User: The target is a maleylpyruvate isomerase N-terminal domain-containing protein from a Chloroflexota bacterium, and the binder is a 77-residue minibinder.

Target: MKLKVTLVERFEQSWREWNDALAGPDDADYELPVYRQWRLKDIVGHVFSYVHLDVRHVESYKKRRRLASPRSPSYSYFNRREAARLRDVPREQLCSDLEADYRKLMELLPTLTDDDLKRVFPSQWSNSQYRSTLRGLLREEASHIAIHAGDIRKWREQRKGEHVS

Starting binder: MSEFEDSVFEDSPSPENRKLVEELLKAFYKVKFRLGPDVPPSKEDVEELKRLLKKAKPSKVFRKRVEDVLKEVEKLQ

Structure prediction before any mutation:
């Protein structure tokens, strides 16, 4: 089975879990904290920033045979920069942009061969001594979506328990 | 985490060790993905990661990656 088929299946499962997790919350809920200082909308923006980064990597690879540049120094720096940049973006725009990039990524994945997916690059983070492959980045992002979907579901269940009489 | 297939396994892993390293990778992601939001990962997830690190025989590179993440977790504690 081609690697792209497995990746698409992983993403489709994670995306279902994501949509299920976000089916319950209403607009006001997006301003509520899920983590210490992160609101629900901040988690959406965080997931969006990584899906968008993967779209950029695949597009850059198809055009130039390189991952997107310039590289952030680290995931920690990238996370802080993106959180700051997206802080005041309305949650509807974040949700719409995430869905658009998710759909774009699902259009791009079938165009990649196994060799494309296995090709080794310098790390997507300039301070990292490790290396990157598109397969690794994409598999990691599918897991990333699923884990945050799980966090949102857990938060929703905790809120239900708090409202019990 | 980029070189998933080539960087996580030792050479010629047994079927049993391959399964353990795959579980280690899943546990690693559960911890790593919380570091970005400045939220400490759950105690359960950290302990499971440590447990699997002791049992699995990952590549030297991946072992170091897991150890680096655990050090980052300690800084958040």
């Amino acid at each position: 089975m081609k690697l792209k088929v497995t990746l698409v299946e992983r993403f489709e499962q994670s995306w279902r879990e994501w949509n299920d997790a976000l089916a319950g919350p209403d607009d006001a809920d997006y301003e509520l904290p899920v983590y210490r200082q992160w609101r629900l909308k901040d988690i959406v923006g965080h997931v969006f920033s990584y899906v968008h980064l993967d779209v950029r990597h695949v597009e850059s690879y198809k055009k130039r045979r390189r991952l997107a540049s310039p590289r952030s120094p680290s995931y920690s720096y990238f996370n802080r920069r993106e959180a700051a940049r997206l802080r005041d973006v309305p949650r509807e725009q974040l949700c719409s942009d995430l869905e658009a990039d998710y759909r774009k990524l699902m259009e791009l994945l079938p165009t990649l061969t196994d060799d494309d997916l296995k090709r080794v690059f310098p790390s997507q983070w300039s301070n990292s001594q490790y290396r990157s492959t598109l397969r690794g980045l994409l598999r990691e992002e599918a897991s990333h979506i699923a884990i945050h979907a799980g966090d949102i579901r857990k938060w929703r269940e905790q809120r239900k328990g708090e409202h019990v009489s | 985490m980029s070189e998933f297939e080539d960087s996580v396994f030792e050479d010629s892993p047994s079927p049993e060790n391959r399964k353990l390293v795959e579980e280690l990778l899943k546990a690693f992601y559960k911890v790593k993905f919380r570091l970005g939001p400045d939220v400490p990962p759950s105690k359960e997830d950290v302990e499971e990661l440590k447990r699997l690190l002791k049992k699995a025989k990952p590549s030297k590179v991946f072992r170091k990656r897991v150890e680096d993440v655990l050090k980052e977790v300690e800084k958040l504690q």

How does the binder sit?

Advisor: Its first helix lays Tyr29, Lys32 and Phe33 against a target surface that includes Tyr75, Glu140, His144 and Ile147, while its Pro37 meets target Tyr35 and Trp38. Its N-terminal loop runs past target Arg131 and Arg139, and its third helix touches target Tyr130. All structures and outcomes here are computed, not measured. Each candidate is compared with the template, the best design so far.

User: Binder Gly36 grazes target Trp38 and Asn79, and Val39 rests on target Tyr35. Is G36H/V39W expected to enhance or reduce affinity?

Advisor: Neither, so the template stays. The pose shifts, His36 hydrogen-bonds to target Asn79, and Trp39 spreads over target Tyr35, Trp38, Ile43 and Asp151. The added contact brings no clear benefit.

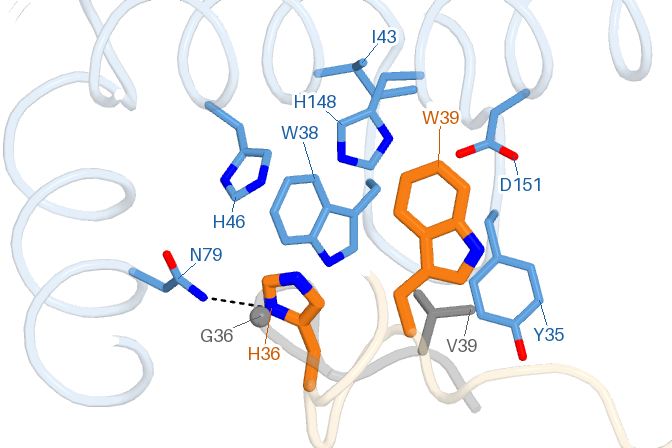
G36H/V39W near target Tyr35, Trp38 and Asn79, with old side chains gray, new ones orange and target residues blue. These views use one predicted model apiece and draw its polar contacts as dashes; a bond that most other predictions lack is treated as absent in the text.

User: Binder Phe4 lies against target Arg139, and Tyr29 against target Glu140 and Ser143. True or false: F4T/Y29L would boost affinity.

Advisor: True, predicted affinity rises, and this becomes the template. Thr4 settles on target Val120 and Thr133, and Leu29 keeps the Glu140 contact. Binder Glu5 gains a backbone hydrogen bond with target Arg131, and Asp6 bonds to target Thr133 and Arg139. Shedding bulk may let the loop seat better, though neither mutation is tested alone.

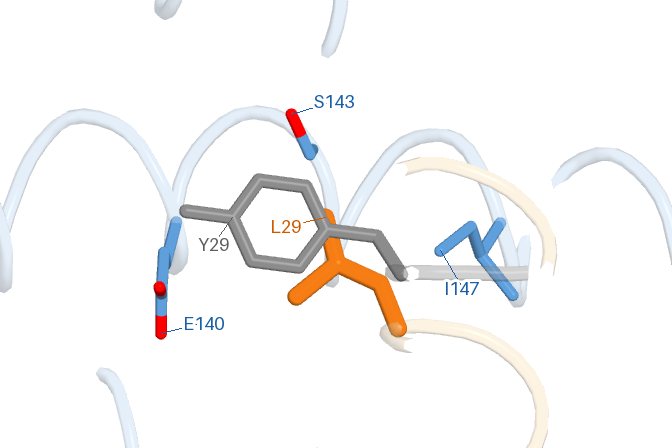
Y29L beside target Glu140, Ser143 and Ile147.

User: Binder Pro37 now touches target Trp38 and Ala83. Could P37L weaken the interaction?

Advisor: Unlikely; it should strengthen it greatly, and it is carried forward. In a shifted pose, Leu37 nestles against target Tyr35, Trp38 and His46, with a backbone hydrogen bond to Trp38. Binder Gly36 bonds to target Asn79, and Asp38 forms a salt bridge with target Arg80. Leucine probably fills this aromatic pocket better than proline's short ring.

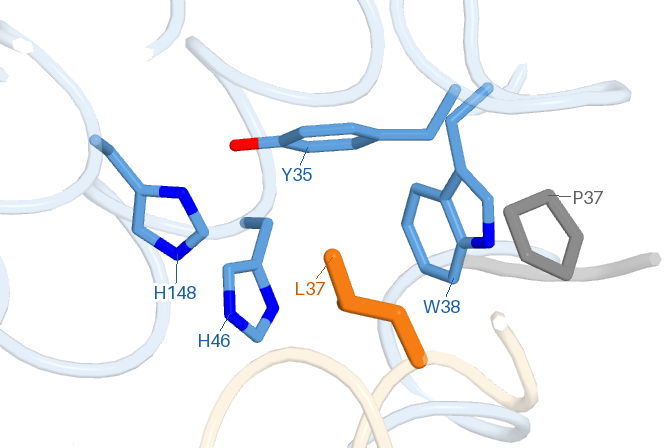
P37L among target Tyr35, Trp38, His46 and His148, with the old binder overlaid on the new pose.

User: With binder Leu37 against those three rings, can you tell me whether L37I damages the interface?

Advisor: Yes, predicted binding suffers, so leucine stays. Ile37 makes the same contacts, but binder Phe33 loses touch with target Glu140. Branching nearer the backbone may fit less comfortably.

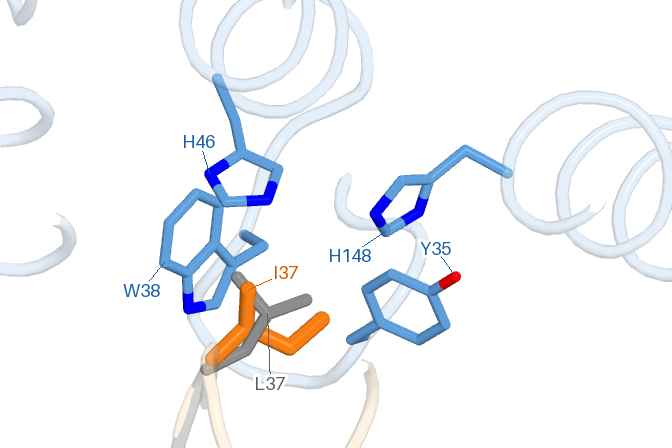
L37I among target Tyr35, Trp38, His46 and His148.

User: Binder Glu5 touches target Tyr130, bonds to the Arg131 backbone and sits near Glu140. Binder Asp68 has no steady contact. Should E5D/D68E enhance or reduce affinity?

Advisor: It is expected to enhance it, and both mutations join the template. Asp5 keeps the backbone bond without crowding target Glu140, while the longer Glu68 hydrogen-bonds to target Tyr130, which binder Val61 now touches too. Less charge repulsion, the new bond or both could be responsible.

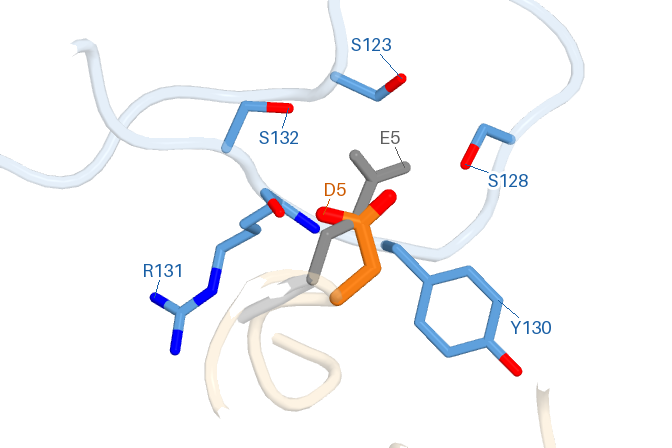
E5D near target Tyr130, Arg131 and Ser132.

User: Binder Asp6 hydrogen-bonds to target Thr133 and touches Gly136, while Leu29 leans on target Glu140. True or false: D6L/L29A would raise affinity.

Advisor: False; predicted affinity drops, and the template stands. Leu6 only brushes target Arg131, and Ala29 hardly reaches target Ile147. Leucine's side chain cannot hydrogen-bond and alanine covers little surface, so either could contribute.

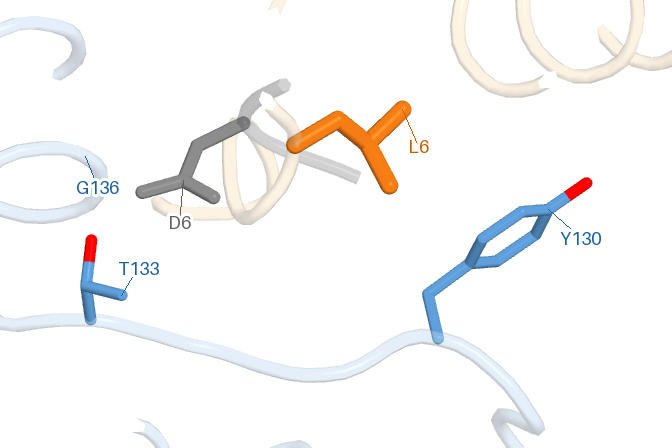
D6L near target Tyr130, Thr133 and Gly136.

User: Binder Glu3 skims target Tyr130 and Arg131. Binder Arg34 touches target Tyr35 and pairs with Asp151. Could E3D/R34I weaken binding?

Advisor: Unlikely; it should stay similar, and neither mutation is kept. Asp3 remains peripheral, and Ile34 holds the Tyr35 contact without the salt bridge. That bridge may be dispensable, or offset by new packing of binder Val39 on target Arg36 and Glu68 on target Tyr130.

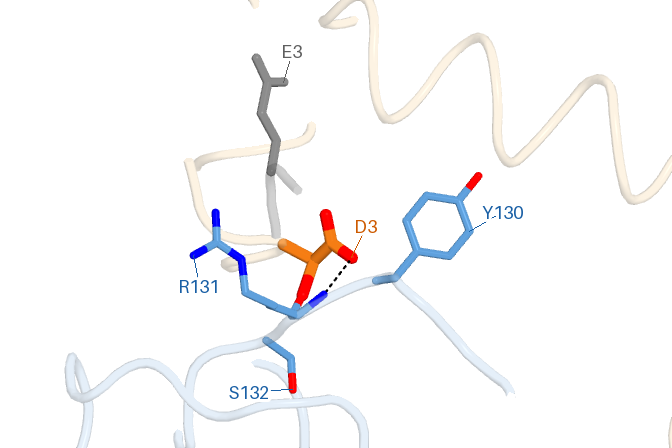
E3D near target Tyr130, Arg131 and Ser132, with the old binder overlaid on the new pose.

User: Binder Phe33 sits against target Glu140, His144 and Ile147, and Asp38 pairs with target Arg80. Does F33Y/D38E damage the interface?

Advisor: Yes, binding likely suffers, so both are dropped. Tyr33 keeps those neighbors and adds hydrogen bonds to Glu140, while Glu38 preserves the salt bridge. These contacts don't explain the decline.

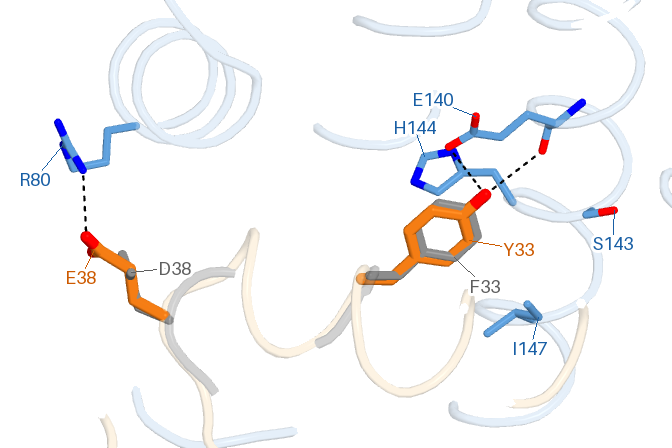
F33Y/D38E with target Arg80, Glu140, His144 and Ile147.

User: Binder Asp5 has its backbone bond with target Arg131. Is D5T expected to help or hurt affinity?

Advisor: Neither, and Asp5 stays. Thr5 has no steady target contact, which suggests the bond is not essential.

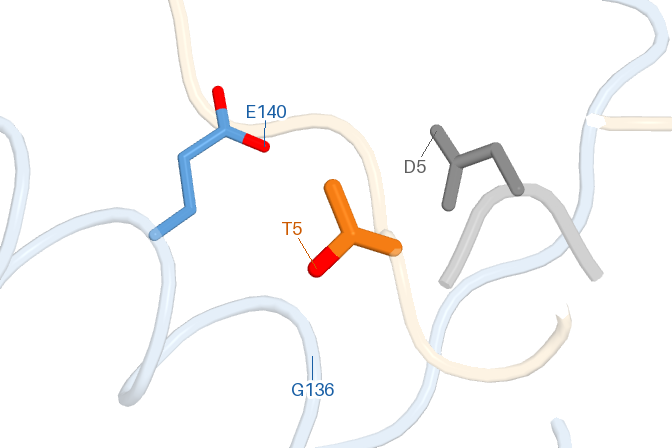
D5T near target Gly136 and Glu140, with the old binder overlaid on the new pose.

User: Binder Pro40 rests on target Arg36, and Val61 on target Tyr130. True or false: P40F/V61S would boost affinity.

Advisor: False; predicted affinity falls sharply, and the pair is set aside. Neither new residue holds a contact, and binder Arg34 comes off target Tyr35. Proline may brace the loop, and valine offers nonpolar surface that serine lacks, but their effects can't be separated.

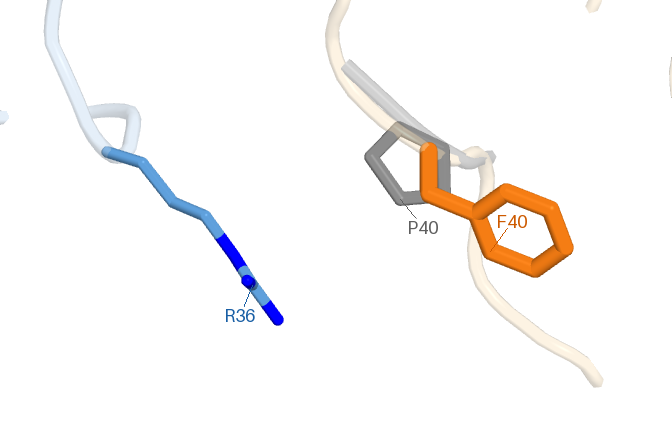
P40F beside target Arg36.

User: Binder Lys30 lies along target Ile147, and Lys64 just grazes target Tyr130. Could K30Y/K64T weaken the interaction?

Advisor: Yes, it likely does, so both lysines stay. Tyr30 meets Ile147 and Thr64 meets Tyr130, but the pose moves. Binder Arg65 gains a salt bridge with target Glu140 while Arg34 leaves target Tyr35, perhaps a poorer fit overall.

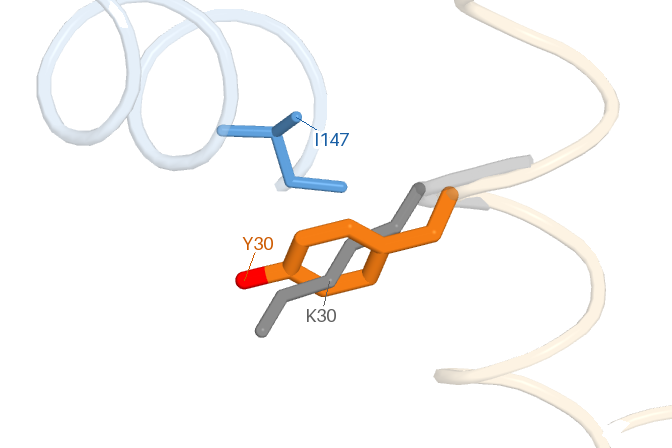
K30Y beside target Ile147.

User: Binder Phe33 covers target Glu140, His144 and Ile147, and Leu37 occupies the aromatic pocket. Would F33M/L37K damage the interface?

Advisor: Yes, predicted binding weakens, leaving the template unchanged. Met33 trades target Glu140 for His148, and Lys37 stays in the pocket, adding hydrogen bonds to target His46 and His148. Two salt bridges vanish: binder Lys32 to target Glu140, and binder Arg34 to target Asp151. Those losses, or burying lysine's charge, may outweigh the new bonds.

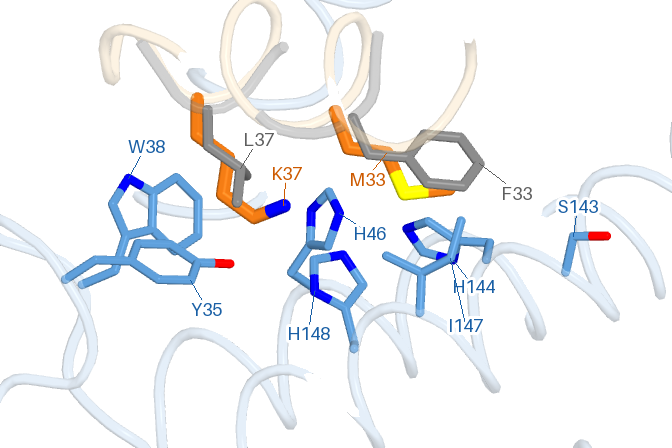
F33M/L37K with target Tyr35, Trp38, His46, His144, Ile147 and His148.

User: Binder Glu22 hardly reaches target Arg139, and Phe33 has the same three neighbors. Should E22S/F33Y enhance or reduce affinity?

Advisor: It is expected to reduce it, so neither is adopted. Ser22 makes no steady contact, and Tyr33 again bonds to target Glu140. Both Tyr33 candidates fare worse, hinting that its hydroxyl costs more to bury than it repays, though each carries a second mutation.

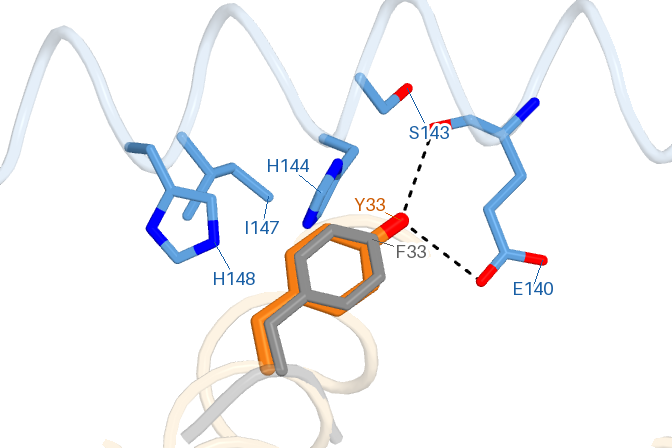
F33Y beside target Glu140, His144 and Ile147.

User: Binder Leu35 and Glu72 both brush target Tyr75. True or false: L35Y/E72Q would increase affinity.

Advisor: False; it is predicted to decrease, and the template holds. Tyr35 of the binder packs against target Tyr75, while Gln72 has no lasting contact. The contacts give no clear reason.

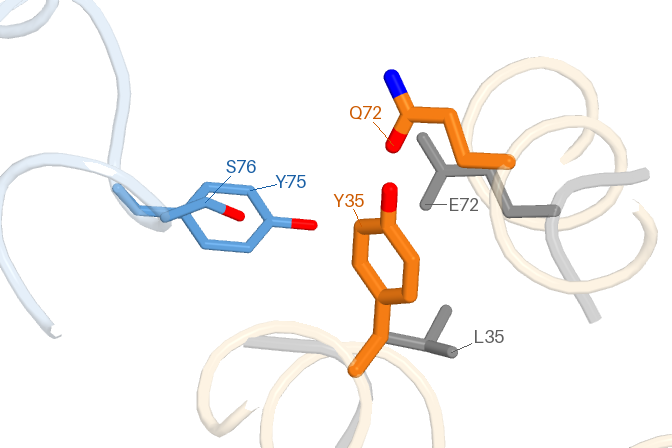
L35Y/E72Q near target Tyr75 and Ser76.

User: Binder Lys26 only skims target Ile147. Could K26F weaken binding?

Advisor: Unlikely; it should stay similar, so lysine remains. Phe26 lies on target Ser143 and Ile147, perhaps too near the interface rim to matter.

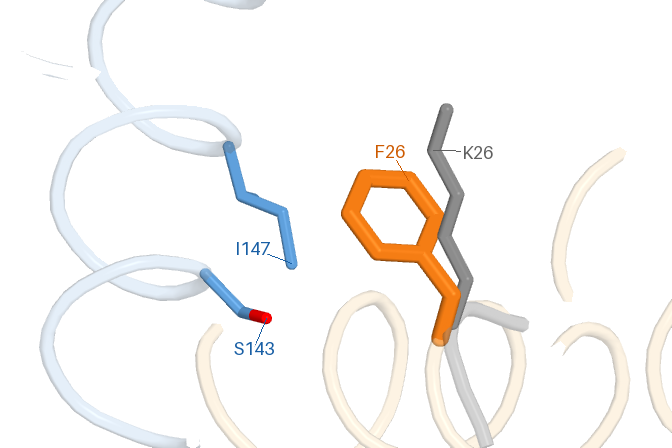
K26F beside target Ser143 and Ile147.

User: Binder Arg65 rests on target Tyr130, and Glu72 grazes target Tyr75. Can you tell me whether R65K/E72R harms the interface?

Advisor: No, binding likely holds, but without a gain the template stays. The pose shifts, Lys65 keeps the Tyr130 contact, and Arg72 hydrogen-bonds to target Tyr75 and Ser76. Such bonds may do little more than replace bonds to water.

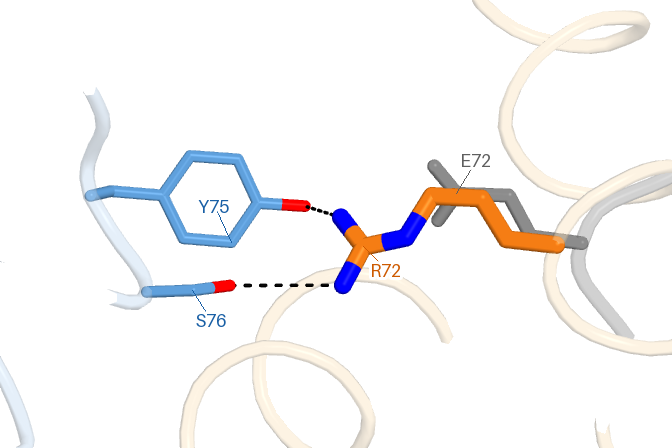
E72R beside target Tyr75 and Ser76.

User: The backbone of binder Gly36 bonds to target Asn79. Is G36K expected to enhance or reduce affinity?

Advisor: To reduce it greatly, so glycine stays. Lys36 lies on target Tyr75 and the Asn79 bond disappears. Binder Leu29, Lys32 and Val61 lose their packing on target Glu140, Tyr75 and Tyr130, respectively. Histidine was tolerated here alongside V39W, in an earlier template, and bonded to Asn79, so the trouble may be lysine's length, charge or loss of that bond.

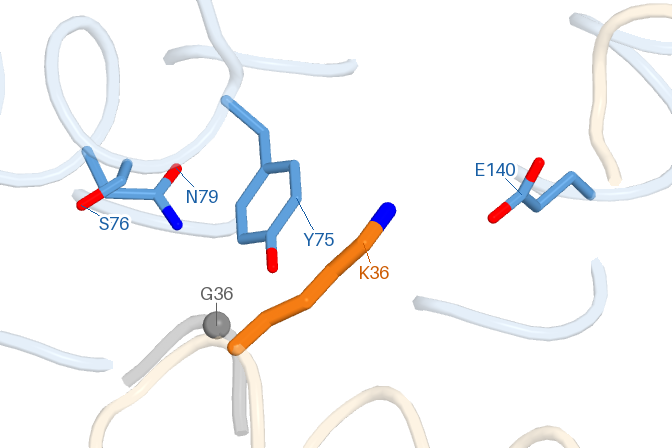
G36K near target Tyr75, Ser76, Asn79 and Glu140.

User: Which design is best overall?

Advisor: The one carrying F4T/E5D/Y29L/P37L/D68E. It is predicted to bind far better than the start, with a confidently modeled interface.

Final binder: MSETDDSVFEDSPSPENRKLVEELLKAFLKVKFRLGLDVPPSKEDVEELKRLLKKAKPSKVFRKRVEEVLKEVEKLQ

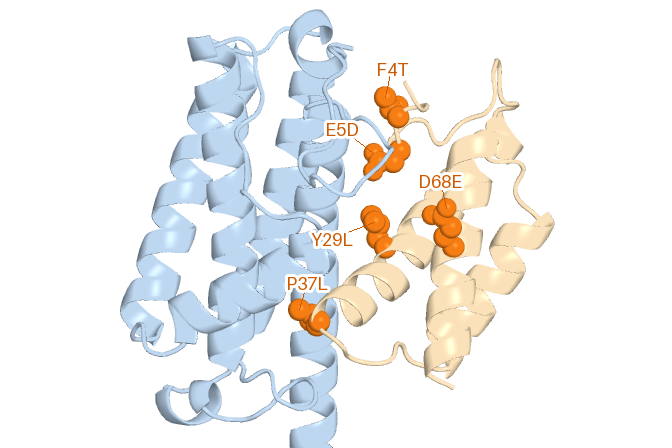
The final complex, with the target pale blue, the binder pale orange and the changed side chains as orange spheres.

User: What does this target want from a binder?

Advisor: Most clearly, the predictions favor leucine at binder position 37, against target Tyr35, Trp38 and His46, and glycine at 36, bonded to target Asn79. They disfavor isoleucine at 37 and especially lysine at 36.

The remaining evidence comes mostly from paired mutations, so it is less certain. It favors phenylalanine at binder position 33, over target His144 and Ile147, flanked by Leu29 and Lys32 at target Glu140, with Asp38 facing target Arg80. In the binder's loops, it favors small polar residues at 4 to 6, with Asp6 bonding to target Thr133, and proline at 40. Target Tyr130 appears to suit a nonpolar Val61 and a hydrogen-bonding Glu68 on the binder.

The predictions argue against stripping those contacts, adding a hydroxyl at 33 or burying a charge at 37. Extra contacts from binder positions 26, 39 and 72 bring no clear predicted gain.